Biochemist: How does a small protein grip a largely helical surface that mixes histidines, nonpolar side chains and charges of both signs? The target is a hemerythrin-like domain-containing protein from Bacillales: MKRHESLYPLSHHHHHALVIALKLKQAGTEKSKLSPDDIKIEAQHFWRNGGQKHFREEEEILLPAYAQFVSIDDQPAIAKMLLEHVKIRSLMEVIRNASLEELNQLGTLLANHVREEERVIFPMIEEALPEEKIKELAGYLRVNN

The starting minibinder, our first reference, has 77 residues: MTEKEYRKYEKFVLMELQESPDDMLELADELESNFSDKELRDIVEVAKDLAETKFKNDPKKRALAKEFIKKIRRMLQ

Backbone model:
């Protein structure tokens, strides 16, 4: 099933996030083409130049719109999504001082988070929002890869 | 395709093809839902061009590009 076009900016950016997540998961291993320090630099650049905006758009635009049409109080998937935003924000804040284990953990967390949004949460939102409402979001969901 | 669109998709393809064959194919699993059919066709066009230009003398990258194109074309059918 194709993503609703209003969500394409978020989904396009998710591919960049998956590339960064892969580099983080491979940090310090023989598969890595980058040093751990270079991976930290790339992840920090990704975060500052798109990742923060991506999370803000989900937290301030997408989820509030969704919440107007369904109760989110009893949705474990939404609670988990928001907890993961906090965890990812926290790790990105201190990434310069992260251990290899912490880089690998961030990579796994970010990849799993992105895939849950693509495979579960975005479809739930697409089913719940009226067409006119989700079309309105296109003017506000602007993170570009 | 415009020059701006070409540069956007060029950056995307170069990013995707940095990885090992298995990792690149895993990253591609989400493409069908994440891009319109027109965008996927444009990405294929750019990947083909890069295979004949930037990757001309890089057999590994050229092979990765061909596998990437094949996977996307399957999505378009």
């Amino acid at each position: 099933m194709k993503r609703h076009e209003s969500l394409y900016p978020l989904s396009h950016h998710h591919h960049h996030a998956l590339v960064i997540a892969l580099k983080l998961k491979q940090a310090g291993t023989e598969k890595s083409k980058l040093s751990p320090d270079d991976i930290k630099i790339e992840a920090q650049h990704f975060w500052r130049n798109g990742g923060q905006k991506h999370f803000r758009e989900e937290e301030e635009i997408l989820l509030p719109a969704y919440a107007q049409f369904v109760s989110i109080d009893d949705q474990p998937a939404i609670a988990k999504m928001l907890l993961e935003h906090v965890k990812i924000r926290s790790l990105m804040e201190v990434i310069r001082n992260a251990s290899l284990e912490e880089l690998n953990q961030l990579g796994t967390l970010l990849a799993n988070h992105v895939r849950e949004e693509e495979r579960v949460i975005f479809p739930m939102i697409e089913e719940a929002l009226p067409e006119e409402k989700i079309k309105e979001l296109a003017g506000y969901l602007r993170v570009n890869n | 395709m415009t020059e701006k669109e070409y540069r956007k998709y060029e950056k995307f393809v170069l990013m995707e093809l940095q990885e090992s064959p298995d990792d690149m194919l895993e990253l591609a699993d989400e493409l069908e839902s994440n891009f319109s059919d027109k965008e996927l066709r444009d990405i294929v066009e750019v990947a083909k061009d890069l295979a004949e230009t930037k990757f001309k003398n890089d057999p590994k990258k050229r092979a990765l590009a061909k596998e990437f194109i094949k996977k996307i074309r399957r999505m378009l059918q």

Structural biologist: It has to cover nonpolar surface while finding partners for the polar groups it buries. All structures and outcomes here are predicted, and none comes from measurement. Each design changes the binder and is compared with the reference, the best so far.

Biochemist: What does Leu31Ser do in helix 2?

Structural biologist: The calculation disfavors it. Leu31 rests against target His15, whereas the serine design has no reliable binding position. A small polar group probably covers the ring too poorly.

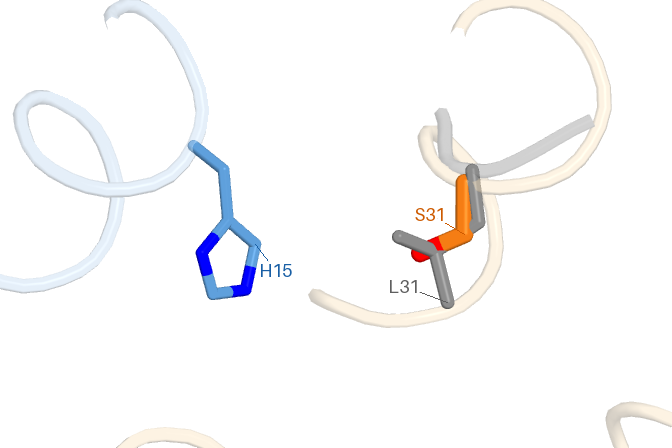
Leu31Ser beside target His15, with the old side chain gray, the new one orange and target residues blue. In every panel, a dashed line is a polar contact in that particular model; the text follows the consensus of the predictions, so the two can differ.

Biochemist: And Leu27Pro, a turn earlier?

Structural biologist: It is inferior by the score. Leu27 touches target Leu18, Val19 and Leu22, and its backbone hydrogen-bonds to target His15. With proline the placement is uncertain, plausibly because it both shrinks the nonpolar contact and distorts the helix.

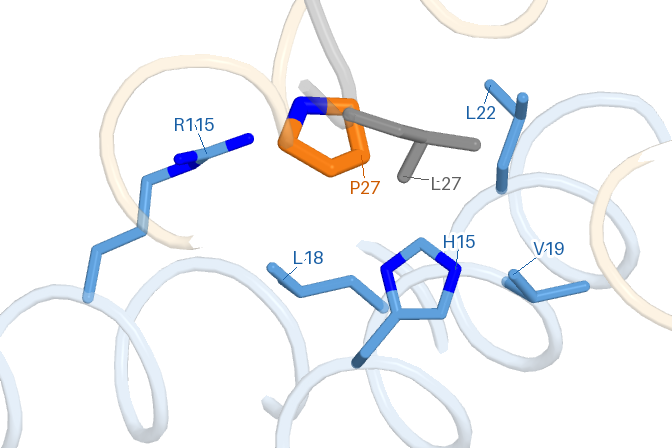
Leu27Pro with target His15, Leu18, Val19 and Leu22.

Biochemist: What about Phe12Arg in helix 1?

Structural biologist: That is expected to be a weaker binder. Phe12 lies against target His15, and the arginine design cannot be placed with confidence. A long, charged side chain may be hard to accommodate there.

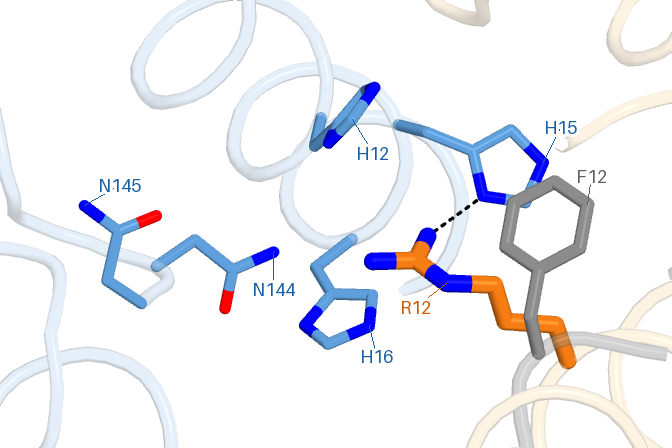
Phe12Arg near target His12, His15 and His16.

Biochemist: Suppose Glu19Arg in the first loop accompanies Asp23Glu in helix 2.

Structural biologist: The pair is disfavored. Both original residues contact target Leu22, and Asp23 hydrogen-bonds to target Gln26. No dependable complex emerges afterward, and neither change can be blamed alone.

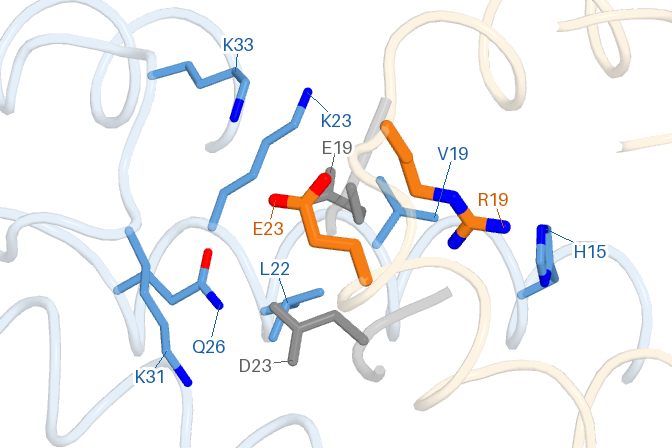
Glu19Arg and Asp23Glu with target Leu22, Lys23, Gln26 and Lys31.

Biochemist: How does Leu31Met fare?

Structural biologist: It is strongly favored and becomes the reference. Methionine contacts target His15, as leucine does. Elsewhere, binder Glu16 gains a hydrogen bond to that histidine, while binder Glu26 loses its salt bridge to target Arg115. The flexible thioether may fit the ring better, though the contacts alone don't explain so large a gain.

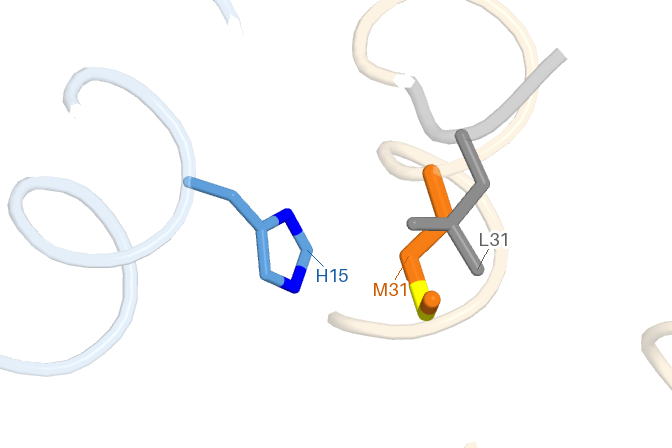
Leu31Met beside target His15.

Biochemist: What follows from Asp23Asn?

Structural biologist: A much weaker binder is expected. In this reference, Asp23 touches target Leu22, hydrogen-bonds to Gln26 and forms a salt bridge with Lys31. Asparagine leaves the binding mode unresolved. It is similar in size but neutral, suggesting that the charge matters.

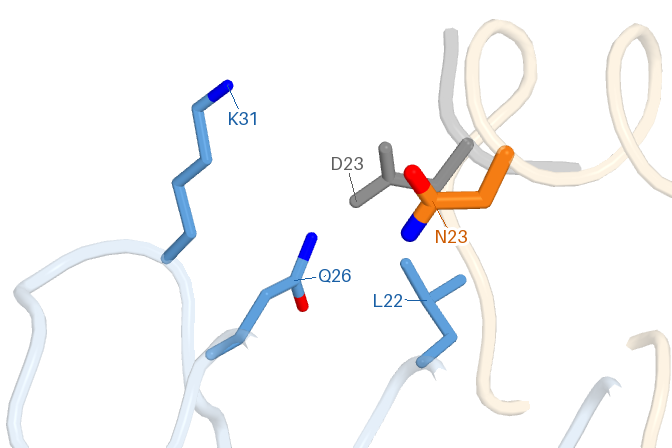
Asp23Asn with target Leu22, Gln26 and Lys31.

Biochemist: And Leu27His with Ser36Ala, in the second loop?

Structural biologist: By the score, that design is inferior. His27 keeps target Leu18 and Val19 but loses Leu22. Position 36 trades packing against target Tyr8 for a backbone hydrogen bond to it. Binder Glu16 and Asp23 also lose their hydrogen bonds to the target. Histidine may be too polar for this patch, but its effect isn't isolated.

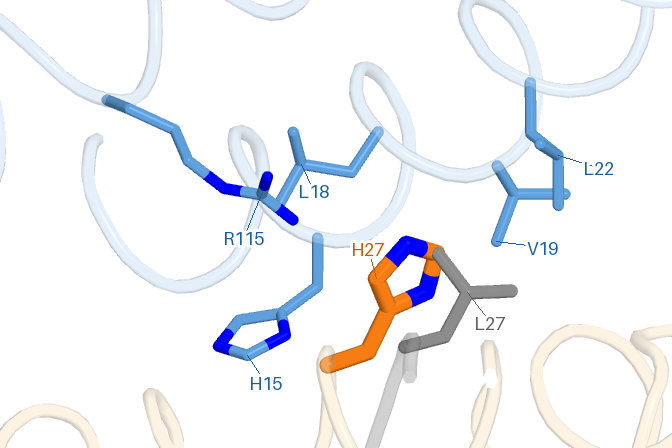
Leu27His with target Leu18, Val19 and Leu22.

Biochemist: What about Phe12Ala together with Glu19Phe?

Structural biologist: This is far superior by the score, and both changes carry forward. Ala12 only grazes target His15, while Phe19 reaches target Val19 and Lys23 as well as the Leu22 that glutamate touches. Binder Lys8 now leans on target His12, and binder Ser33 and Asn34 gain hydrogen bonds to target Glu118 and the Ser11 backbone, respectively. The new ring may bury more nonpolar surface while alanine makes room, but the credit cannot be divided.

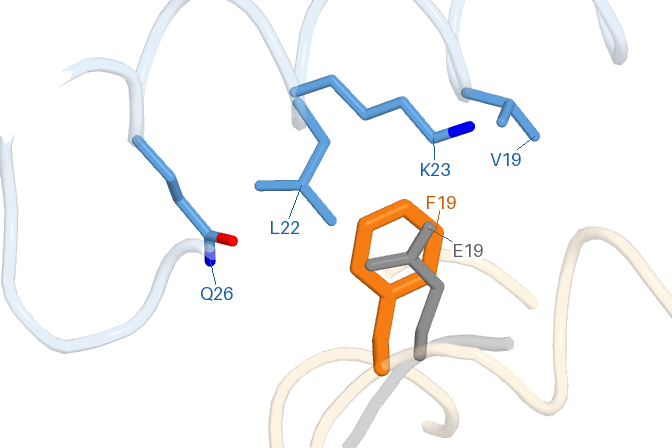
Glu19Phe with target Val19, Leu22, Lys23 and Gln26.

Biochemist: How about Asn34Arg, at the end of helix 2?

Structural biologist: It is disfavored. On the target, Asn34 touches His15 and hydrogen-bonds to Glu118 and the Ser11 backbone. Arginine lies against Ser11, His14 and Glu118 without those bonds, and binder Ser33 loses its bond too. The short amide seems to fit these polar partners better.

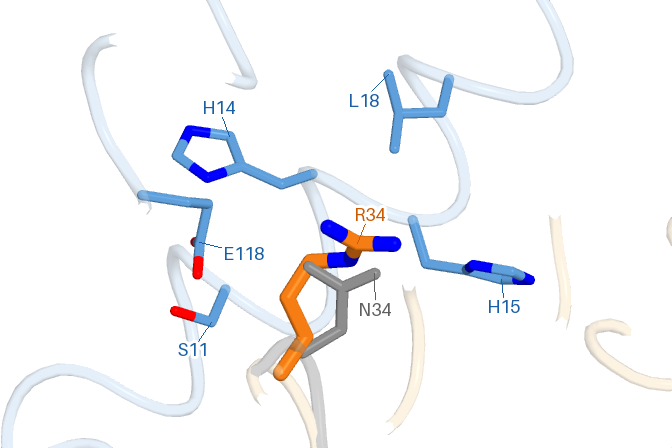
Asn34Arg among target Ser11, His14, His15 and Glu118.

Biochemist: And Glu16Phe in helix 1 with Asp37Ser in helix 3?

Structural biologist: The calculation strongly disfavors them. Phe16 touches target His15 but cannot keep glutamate's hydrogen bond. Ser37 gives up the salt bridge to target Lys2 and finds no lasting partner, and binder Lys8 leaves target His12. Either change could be responsible.

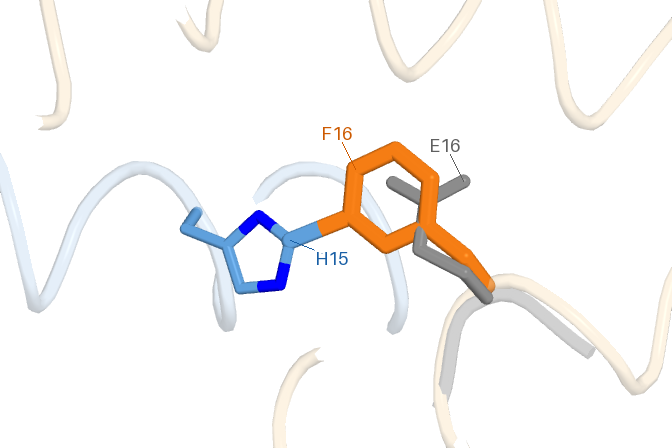
Glu16Phe beside target His15.

Biochemist: What does Leu40Ser do, further along helix 3?

Structural biologist: It is expected to bind much more weakly. Leu40 only brushes target Lys2, yet the serine design has no trustworthy placement. Target contacts don't explain this; leucine may support the binder's own fold.

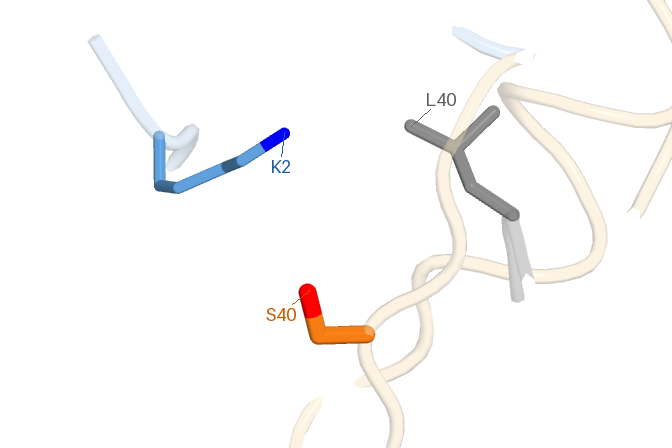
Leu40Ser, laid onto the earlier design's pose, near target Lys2.

Biochemist: And Phe35Trp in the second loop?

Structural biologist: It is far inferior by the score. Phe35 contacts target His12 and His15. Trp35 keeps His12 and makes a backbone hydrogen bond to target Lys2, but loses His15. Despite new contacts elsewhere, binder Asn34 also leaves that histidine, and binder Ser33 loses target Glu118. The larger ring probably displaces this segment.

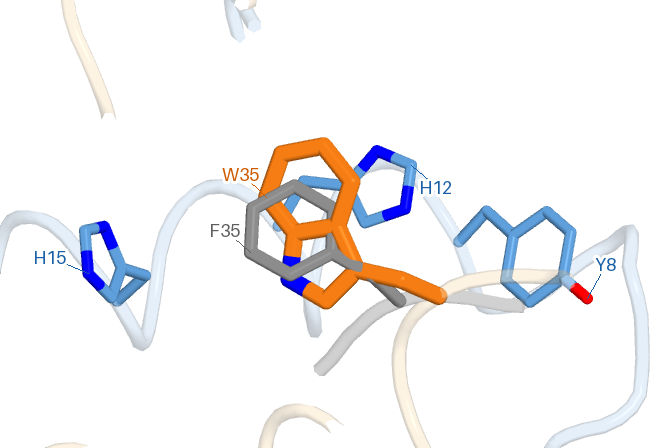
Phe35Trp with target Tyr8, His12 and His15.

Biochemist: What happens with Glu39Arg in helix 3?

Structural biologist: That design is heavily disfavored. Glu39 hydrogen-bonds to target His12, whereas arginine merely skims target Tyr8. Binder Lys8 and Ser33 lose hydrogen bonds as well, although binder Glu26 regains its salt bridge. The histidine seems to suit an acceptor here, which arginine's side chain is not.

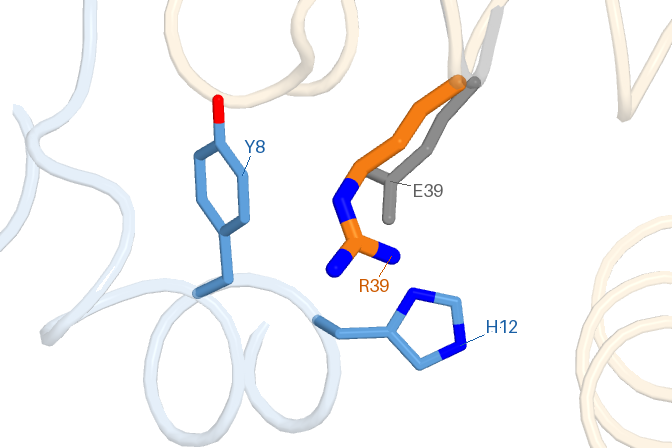
Glu39Arg with target Tyr8 and His12.

Biochemist: And Glu30Arg in helix 2?

Structural biologist: Much weaker binding is predicted. Glu30 lies against target Leu18 and Arg115 and forms salt bridges with Arg115 and Arg119. Arginine keeps the packing but puts positive charge beside both, so attraction presumably becomes repulsion.

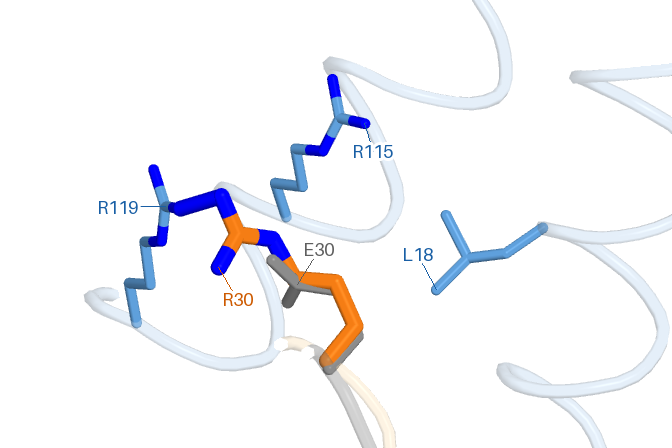
Glu30Arg with target Leu18, Arg115 and Arg119.

Biochemist: What about Glu30Tyr?

Structural biologist: It too is far inferior by the score. On the target, tyrosine touches His14, His15, Leu18 and Glu118 and hydrogen-bonds to Glu118 and the Ser11 backbone. Both salt bridges vanish, however, and binder Ser33 and Asn34 each lose a hydrogen bond. The new contacts apparently cannot repay those losses.

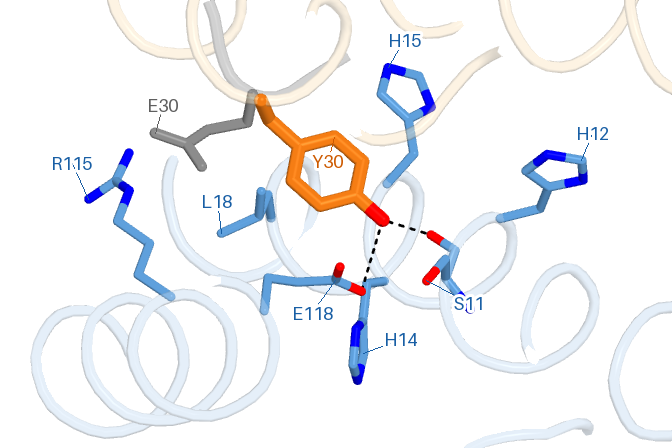
Glu30Tyr among target Ser11, His14, His15, Leu18 and Glu118.

Biochemist: How does Glu16Thr fare?

Structural biologist: It is favored by the calculation and becomes the reference. Threonine hydrogen-bonds to target His15 just as glutamate does, so the contacts don't explain the gain. A shorter side chain may cost less to hold still.

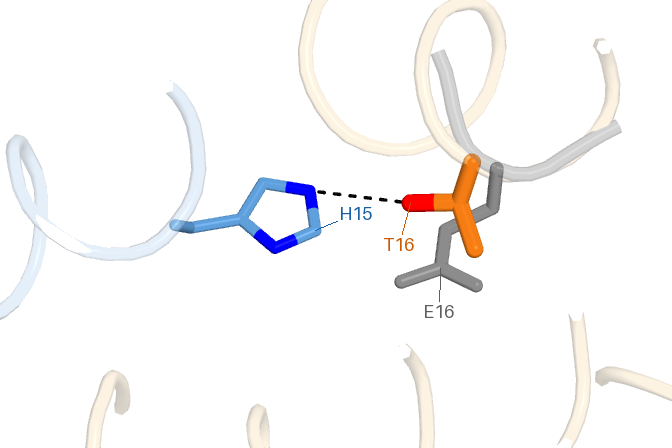
Glu16Thr beside target His15.

Biochemist: Which design is best overall?

Structural biologist: The one carrying Phe12Ala, Glu16Thr, Glu19Phe and Leu31Met. It is far superior to the start by the score, and its interface is confidently predicted. Its sequence is: MTEKEYRKYEKAVLMTLQFSPDDMLELADEMESNFSDKELRDIVEVAKDLAETKFKNDPKKRALAKEFIKKIRRMLQ

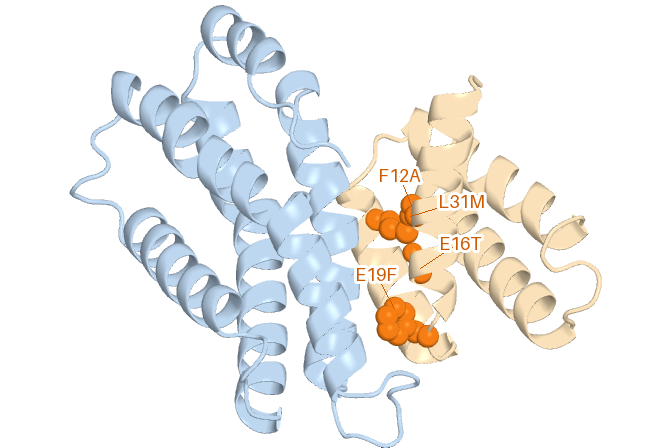
The final complex, with the target pale blue, the binder pale orange and side chains that differ from the start as orange spheres.

Biochemist: So what does this target want from a binder?

Structural biologist: The predictions favor nonpolar cover for target Leu18, Val19 and Leu22, supplied by binder Met15, Phe19 and Leu27. Around target His15 they favor flexible Met31, aromatic Phe35 and a short hydrogen-bonding Thr16. Small Ala12 fits too, though it and Phe19 are supported only as a pair.

They also favor acidic side chains at binder positions 23, 30 and 39, facing target Lys31, the Arg115 and Arg119 pair, and His12, respectively, and possibly at 37, facing Lys2. Binder position 34 suits a compact amide, and 40 a leucine. They argue against arginine at 12, 30, 34 or 39, proline at 27, serine at 31 or 40, tryptophan at 35, and giving up the charge at 23 or 30, even in return for extra contacts.